# Mutational analysis of a minibinder against a Haemophilus phage HP1 protein

The target was the uncharacterized 19.2 kDa protein of the rep-hol intergenic region of Haemophilus phage HP1.

Target sequence: MATVKKMLYQQLTAFLLTKLPKRYHGNFYSWIEDGKLLNEGRQVTENGIEVCHLSYNGVFHFEALPFNEISPAYLMAHIQVWVNENDPMRDVLDESEIPFDLDIIDDNTTDLIFTIAFREPLTAMEDNEGELKIDGVNYRLDEIEVFTAEEIDVVVRVEHEHPNGD

Starting 72-residue minibinder: LDMKEEIEAAVERHLEAARGDPNPNRAEARASARRELKAIQRAHPDYPGGEETFNEQYREFNRRFREIVAAH

A model of the two together, with the target as the first chain:
């Protein structure tokens, strides 16, 4: 059975939207750059495999941030805490620093851009009907959702923390 | 062309594309410009202050892009 997985940059994007007022969501964008497939991390799990690792930069662009209403330092702190808590590779990355660029537009607004290096596994589950064959075993890729910045609002609204509440 | 001249020419091409598109995908336009500007910077590793020039030019692109979109 294929499962839907979100890339780390998509997960951070969804988290950041929960920290931003809804009226601002149209001014927040994220995308990836410098993607690479790394031929590493071939760990076999109970019913799955890591095919390779993805290496990429997530870019998070806050356009015309009203800095008297939404603090840049607040965003910086939340980003750092989130990556420390949710990125298992953070401690082993050579480039664990998070560069940012802040450009004051006027008395009330700034552009703020973060660039975050991520490395994460691309995984597949064992599946007799899967089209991916590795060492004689059939696998089905765990699906990776790819989002544009405009589609992110929809994902943030749907949360099921408890699928079967008794 | 030196790196600054190449980057400035790229910025103008991306801004001209924005002027011709009355309803651009803003995230794609910004990402596309950034990718080209970074590629130009990487092609000139010996240019002094290349990263600073990239940052200045991308800020300039974003400021002018905002004006173009607002004018539509």
């Amino acid at each position: 059975m294929a499962t839907v997985k979100k890339m780390l940059y998509q997960q951070l994007t969804a988290f950041l939207l929960t920290k931003l007022p809804k009226r601002y969501h149209g001014n927040f964008y994220s995308w990836i750059e410098d993607g690479k497939l790394l031929n590493e991390g071939r760990q076999v799990t109970e019913n799955g495999i890591e095919v390779c690792h993805l290496s990429y930069n997530g870019v998070f662009h806050f356009e015309a941030l009203p800095f008297n209403e939404i603090s840049p330092a607040y965003l910086m702190a939340h980003i750092q805490v989130w990556v420390n808590e949710n990125d298992p590779m953070r401690d082993v990355l050579d480039e664990s620093e998070i560069p940012f660029d802040l450009d004051i537009i006027d008395d009330n607004t700034t552009d703020l851009i973060f660039t975050i290096a991520f490395r994460e596994p691309l995984t597949a589950m064992e599946d007799n009907e899967g089209e991916l064959k590795i060492d004689g075993v059939n696998y089905r890729l765990d699906e990776i959702e790819v989002f544009t910045a405009e589609e992110i609002d929809v994902v943030v609204r749907v949360e099921h923390e408890h699928p079967n509440g008794d | 062309l030196d790196m600054k001249e190449e980057i400035e020419a790229a910025v103008e091409r991306h801004l001209e594309a924005a002027r011709g598109d009355p309803n651009p995908n803003r995230a794609e336009a910004r990402a596309s410009a950034r990718r080209e500007l970074k590629a130009i910077q990487r092609a000139h590793p010996d240019y002094p202050g290349g990263e600073e020039t990239f940052n200045e030019q991308y800020r300039e692109f974003n400021r002018r892009f905002r004006e173009i979109v607002a004018a539509h």

All structures and binding outcomes here were computed, not measured.

The site lay mainly on target β-strands. Binder helix 2 covered a patch formed by target Y29, W31 and H61 and made salt bridges to target E33, D34 and E63. On binder helix 3, Y58 rested against target I113, while arginines paired with target D101, D103, D111 and E63. The starting design served as the first running best.

## 1. A27→F/R42→Y/R59→N

With A27→F/R42→Y/R59→N in place, the binder was predicted to bind far worse. No reliable complex emerged. Binder A27 had touched target Y29, while R42 and R59 had formed salt bridges to target D34 and D101. Added bulk or lost charge pairing may have been responsible.

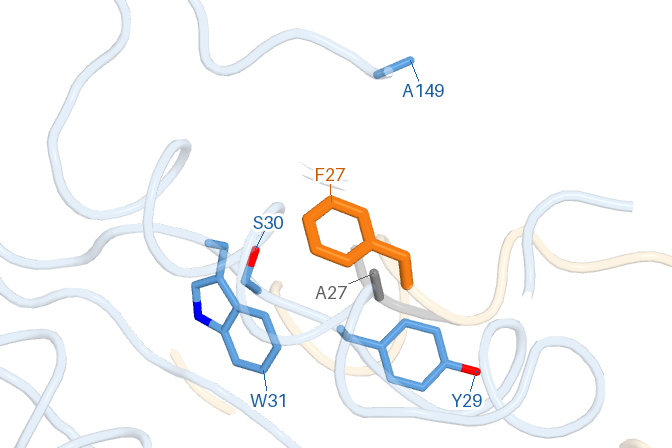
A27→F near target Y29, S30 and W31, with the old side chain gray, the new one orange and target residues blue. Each close-up shows one of several predicted models, with close polar atoms joined by dashes; the text goes by what most predictions agree on, which may be fewer bonds.

## 2. R26→K

Predicted binding after R26→K was essentially unchanged. Lysine kept the packing and hydrogen bond with target Y29 but lost arginine's links to target E63 and the G26 backbone. New contacts from binder N25 and A27 to the target's C-terminal tail may have compensated. The mutation was not retained.

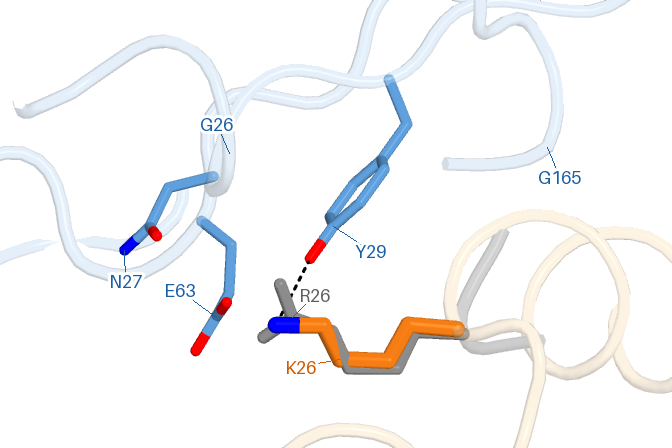
R26→K beside target G26, Y29, E63 and G165.

## 3. N25→D/R30→Y/Y58→F

Variant N25→D/R30→Y/Y58→F gave a large gain in predicted affinity and became the running best. Binder Y30 kept arginine's packing against target Y29, H61 and E63, added W31, and replaced the E63 salt bridge with a hydrogen bond. Binder F58 reached target H61 as well as I113, whereas loop position 25 made no lasting contact before or after. A ring plausibly suited this aromatic patch, although no mutation was isolated.

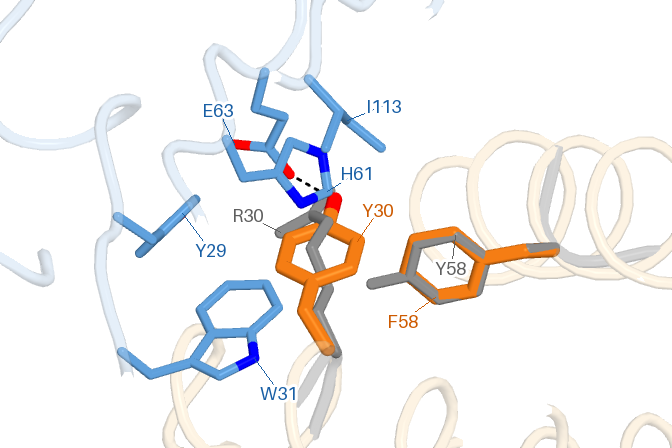
R30→Y/Y58→F among target Y29, W31, H61, E63 and I113, with the old binder overlaid on the new pose.

## 4. F58→I/R59→K/R66→H

With F58→I/R59→K/R66→H, the binder was expected to bind worse than design 3. Binder I58 lost the ring's contacts with target H61 and I113, and H66 traded a salt bridge to target D111 for a hydrogen bond to E63. Binder K59 still paired with target D101, so shorter reach at positions 58 and 66 was a possible cause.

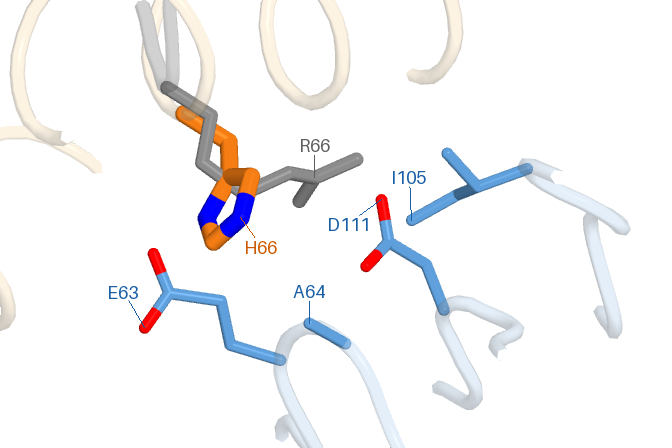
R66→H near target E63, I105 and D111.

## 5. R26→K/T53→V/R59→H

Modelled binding after R26→K/T53→V/R59→H was about the same. Binder K26 held on to target Y29 and E63, and position 53 stayed off the interface. Binder H59 still lay against target D103 and hydrogen-bonded to D101, perhaps an adequate substitute for the salt bridge.

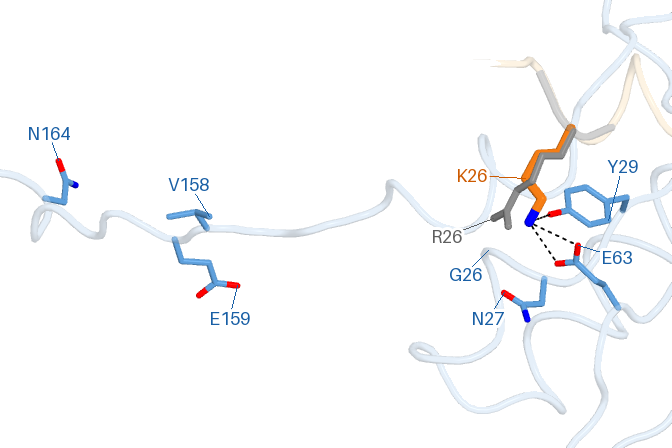
R26→K with target G26, Y29 and E63.

## 6. N23→H/A27→I/Y30→V

Variant N23→H/A27→I/Y30→V showed a large loss of predicted affinity. Binder V30 touched only target W31, giving up tyrosine's contacts with Y29, H61 and E63. Binder I27 still met target Y29, and position 23 remained unengaged. Valine was probably too small to span the patch, though the other mutations could have contributed.

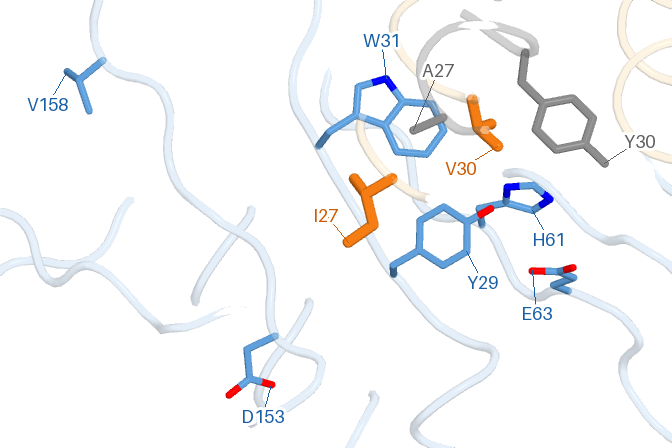
Y30→V/A27→I against target Y29, W31, H61 and E63.

## 7. R35→M/K38→R/R63→H

Carrying R35→M/K38→R/R63→H, the binder was predicted to bind worse. Binder M35 lay against target W31 and E33 but lost the hydrogen bond to the I32 backbone. Binder R38 and H63 both disengaged, removing salt bridges to target E33, D34 and D103 and packing with I105. Poorer pairing with the acidic surface may explain the decline.

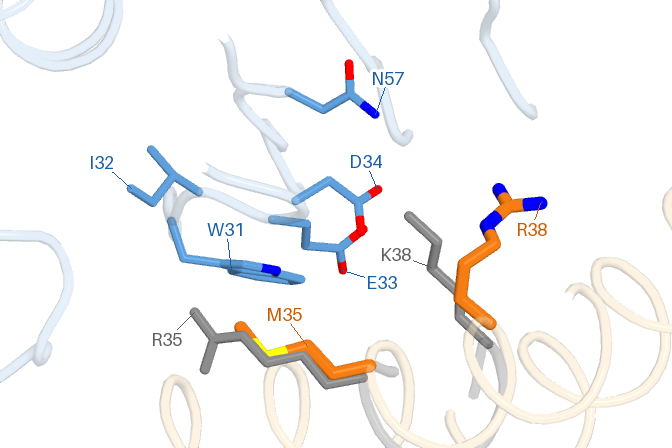
R35→M/K38→R near target W31, I32, E33 and D34.

## 8. R26→K/A27→M/A33→L

Computed binding after R26→K/A27→M/A33→L was sharply reduced. Binder R26 and A27 had both touched target Y29, whereas A33 had no stable target partner. The new binder could not be placed with confidence, so contacts offered no explanation.

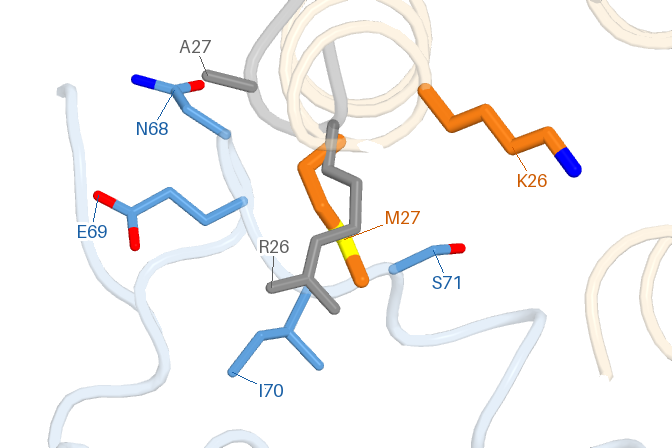
A27→M/R26→K near target N68, E69, I70 and S71, with the old binder overlaid on the new pose.

## 9. R34→H/R35→Q/R59→H

Variant R34→H/R35→Q/R59→H lost predicted affinity. Much of the packing survived, and binder Q35 kept the hydrogen bond to the target I32 backbone. However, salt bridges from binder positions 34 and 38 to target E33, and from 59 to target D101, disappeared. The largely neutral replacements may have matched the acidic surface less well.

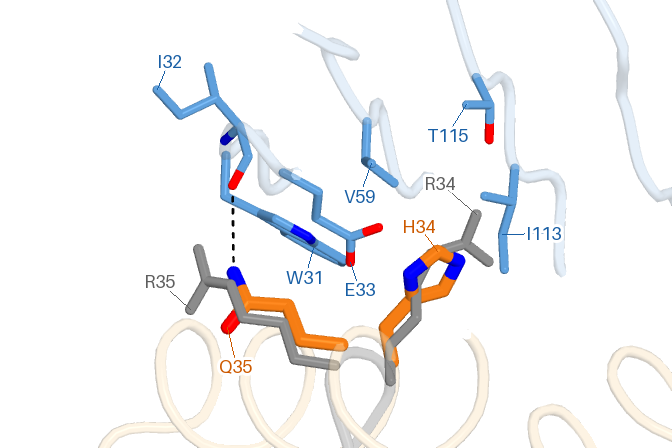
R34→H/R35→Q beside target W31, I32, E33, V59 and T115.

## 10. R26→K/K38→N/R63→L

With R26→K/K38→N/R63→L in place, the binder was expected to bind far worse. Binder K26 kept target Y29 and E63, but N38 offered only a hydrogen bond to target E33 in place of salt bridges to E33 and D34. Binder L63 touched target I105 without pairing with D103, and binder R59 lost its bridge to target D101. As in design 7, lost charge pairing was a plausible cause.

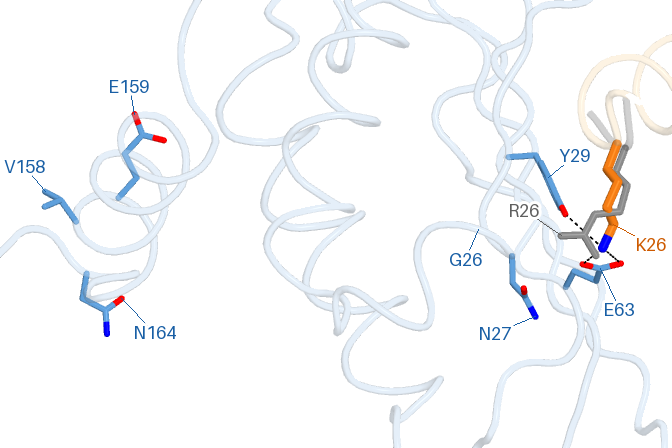
R26→K near target G26, Y29 and E63.

## 11. R26→K/F58→Y/N62→R

Predicted binding after R26→K/F58→Y/N62→R improved, and this design replaced design 3 as the running best. Where binder N62 had only grazed the surface, arginine formed salt bridges with target D101, D103 and D111 and leaned against I113, while binder R63 lost its bridge to D103. Binder Y58 kept target I113 but not H61, and K26 lost the hydrogen bonds to target G26 and Y29. No single mutation could be credited.

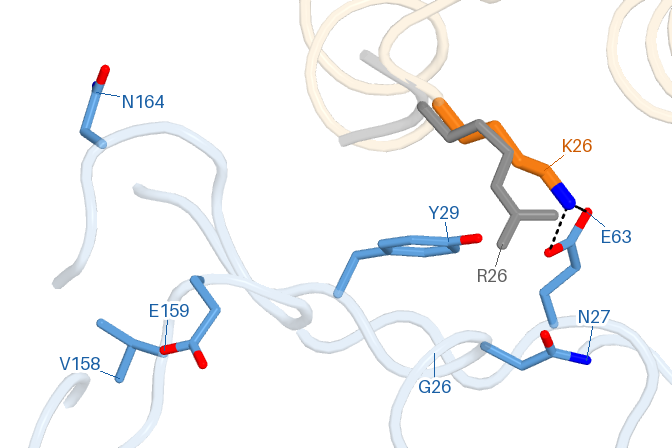
R26→K alongside target G26, Y29 and E63.

## 12. A27→M

Variant A27→M gave a slight gain in predicted affinity and became the running best. Methionine kept alanine's contact with target Y29 and extended to W31, probably covering more aromatic surface with its flexible chain. Tolerance of binder K26 and M27 together cast suspicion on A33→L in design 8, although the backgrounds differed.

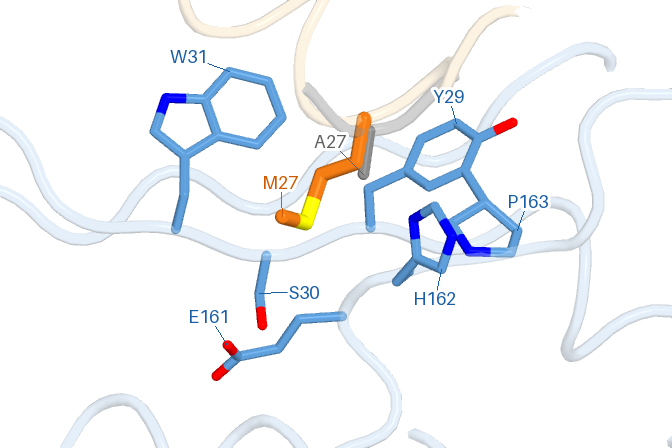
A27→M beside target Y29, S30 and W31.

## 13. K26→H

With K26→H, the binder was predicted to bind about as well as design 12. Histidine exchanged the salt bridge to target E63 for a hydrogen bond and rested against target Y29. A full positive charge therefore seemed unnecessary here.

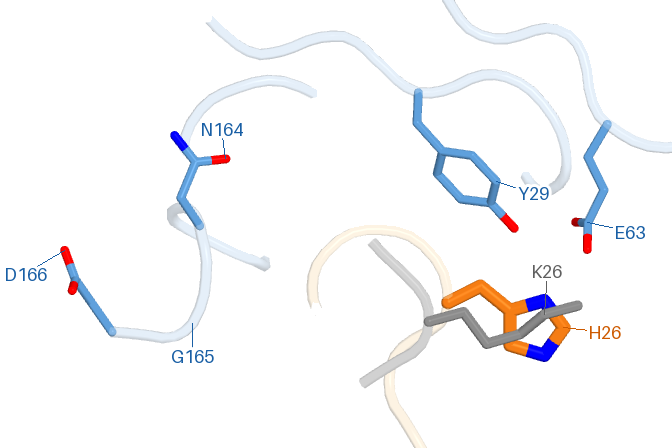
K26→H near target Y29, E63 and G165.

## 14. P24→V/R35→Q/R62→N

Modelled binding after P24→V/R35→Q/R62→N was little changed. Binder Q35 lost the hydrogen bond to the target I32 backbone, N62 gave up the bridges to target D101, D103 and D111, and position 24 stayed unengaged. Gains elsewhere, including a hydrogen bond from binder K26 to target Y29, did not clearly explain this tolerance.

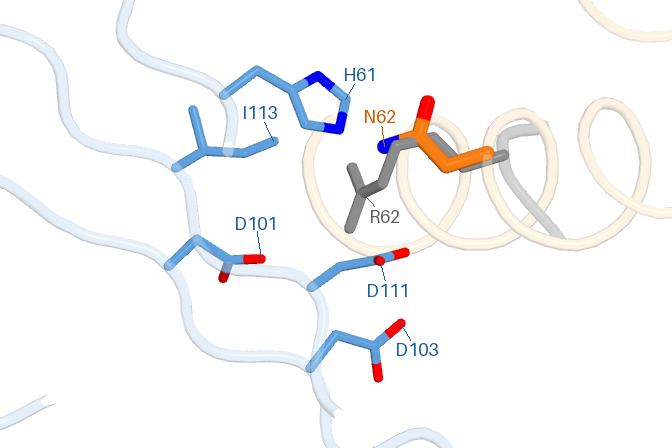
R62→N facing target D101, D103, D111 and I113.

## 15. P24→V/D25→N/M27→E

Variant P24→V/D25→N/M27→E roughly matched the running best in predicted affinity. Neither loop position held a lasting contact. Binder E27 kept target Y29 but lost W31, consistent with that extra contact being worth little.

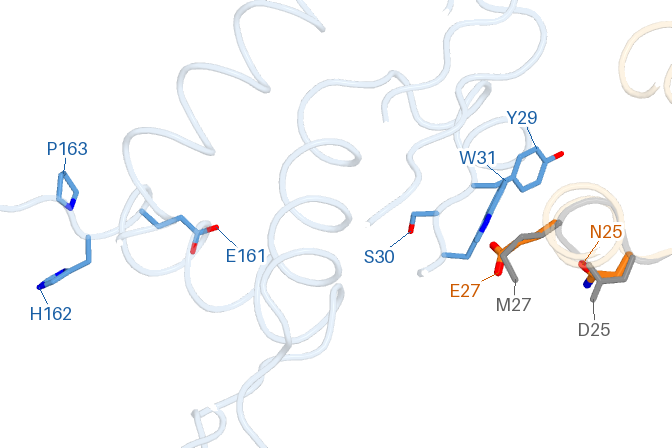
M27→E/D25→N near target Y29, W31 and P163.

## 16. R62→N

With R62→N alone, the binder was expected to bind about equally well. The bridges from position 62 to target D101, D103 and D111 vanished, but binder R63 engaged target D103, I105 and the I104 backbone. The neighbouring arginine may have compensated, which cautioned against attributing the gain in design 11 to R62 alone.

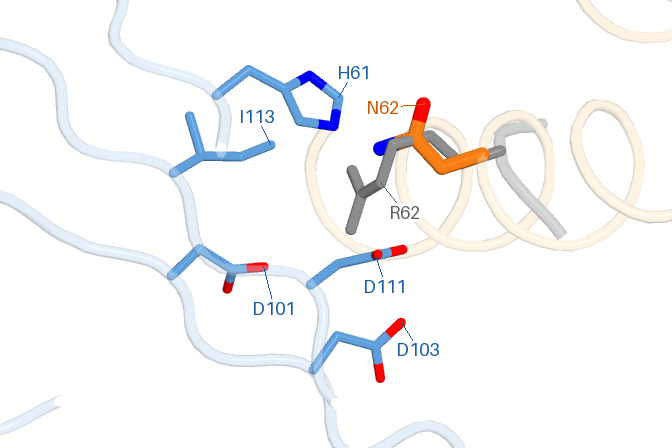
R62→N with target H61, D101, D103, D111 and I113.

## 17. D25→I/R34→Y/R62→N

Computed binding after D25→I/R34→Y/R62→N stayed about level. Binder Y34 lost the salt bridge to target E33, yet preserved packing with E33 and V59 and the hydrogen bond to T115, and added W31. Binder I25 remained off the interface, and N62 again shed the aspartate bridges. Ring packing and a new bridge from binder R42 to target E33 may have offset the losses.

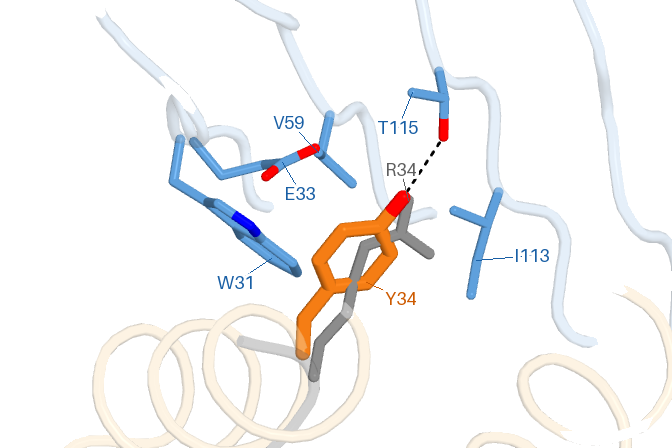
R34→Y among target W31, E33, V59 and T115.

## 18. D25→N/E60→K/R62→N

Variant D25→N/E60→K/R62→N was near parity in predicted affinity. Binder positions 25 and 60 had no steady partners before or after. As position 62 released the target aspartates, binder R63 again engaged target D103 and the I104 backbone, possibly compensating as in design 16.

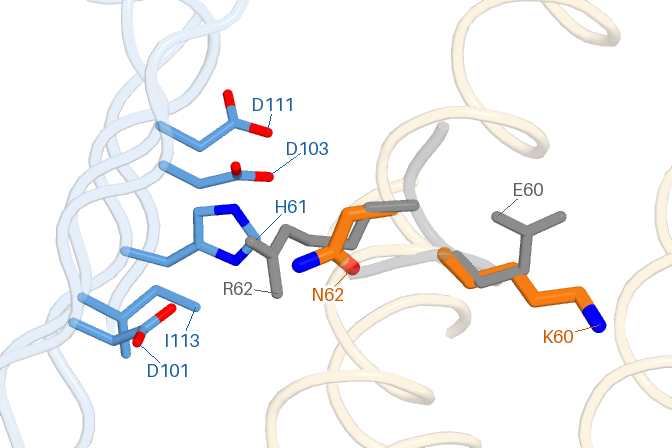
R62→N/E60→K shown with target D101, D103 and D111.

## 19. D25→Q/A31→W/R59→Y

With D25→Q/A31→W/R59→Y in place, the binder was predicted to bind far worse, and no dependable binding arrangement was found. Binder A31 had sat against target W31, R59 had paired with target D101, and D25 had been unengaged. Crowding by tryptophan or loss of the charge could have disrupted the fit.

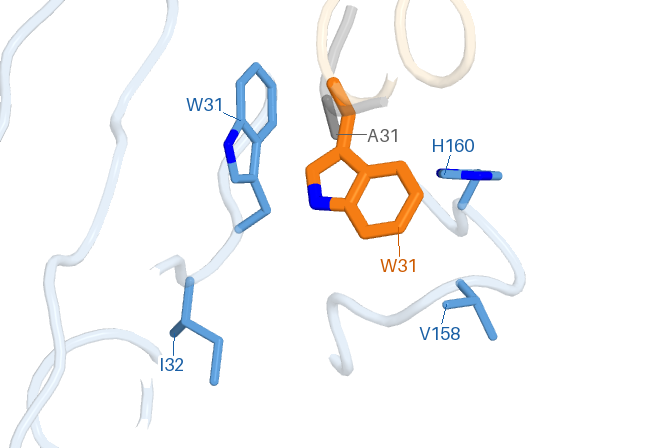
Binder A31→W near target W31, I32, V158 and H160.

## Final design and target preferences

Design 12 was the overall best, differing from the start by N25→D/R26→K/A27→M/R30→Y/N62→R. Its predicted binding was far better than that of the starting design, and its interface was modelled with confidence.

Final sequence: LDMKEEIEAAVERHLEAARGDPNPDKMEAYASARRELKAIQRAHPDYPGGEETFNEQYREFRRRFREIVAAH

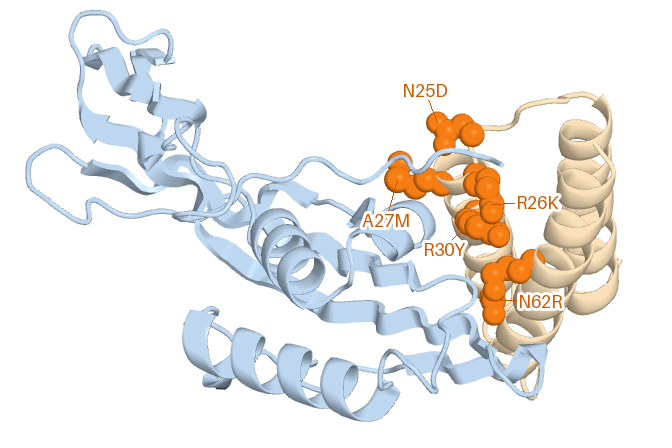
The final complex, with the target pale blue, the binder pale orange and side chains that differ from the start as orange spheres.

The predictions favored a binder that covered the target's aromatic patch and met the surrounding acids with positive charge. On binder helix 2, this meant tyrosine at 30 spanning target Y29, W31, H61 and E63, a small alanine at 31, and methionine at 27 for a slight benefit. Binder position 26 accepted arginine, lysine or histidine. Position 34 accommodated arginine or tyrosine, both reaching target V59 and T115, while binder R35 and R42 engaged the target's I32–D34 stretch.

On binder helix 3, the predictions favored an aromatic ring at 58 against target I113 and long basic side chains among 59, 62, 63 and 66 facing target D101, D103 and D111. The charge at 59 or 62 could be spared, but designs replacing several basic interface residues usually fared worse, including both that changed K38 and R63. Other binder choices to avoid, each inferred only from combined mutations, were valine at 30, isoleucine at 58, phenylalanine at 27 and added bulk at 31 or 33.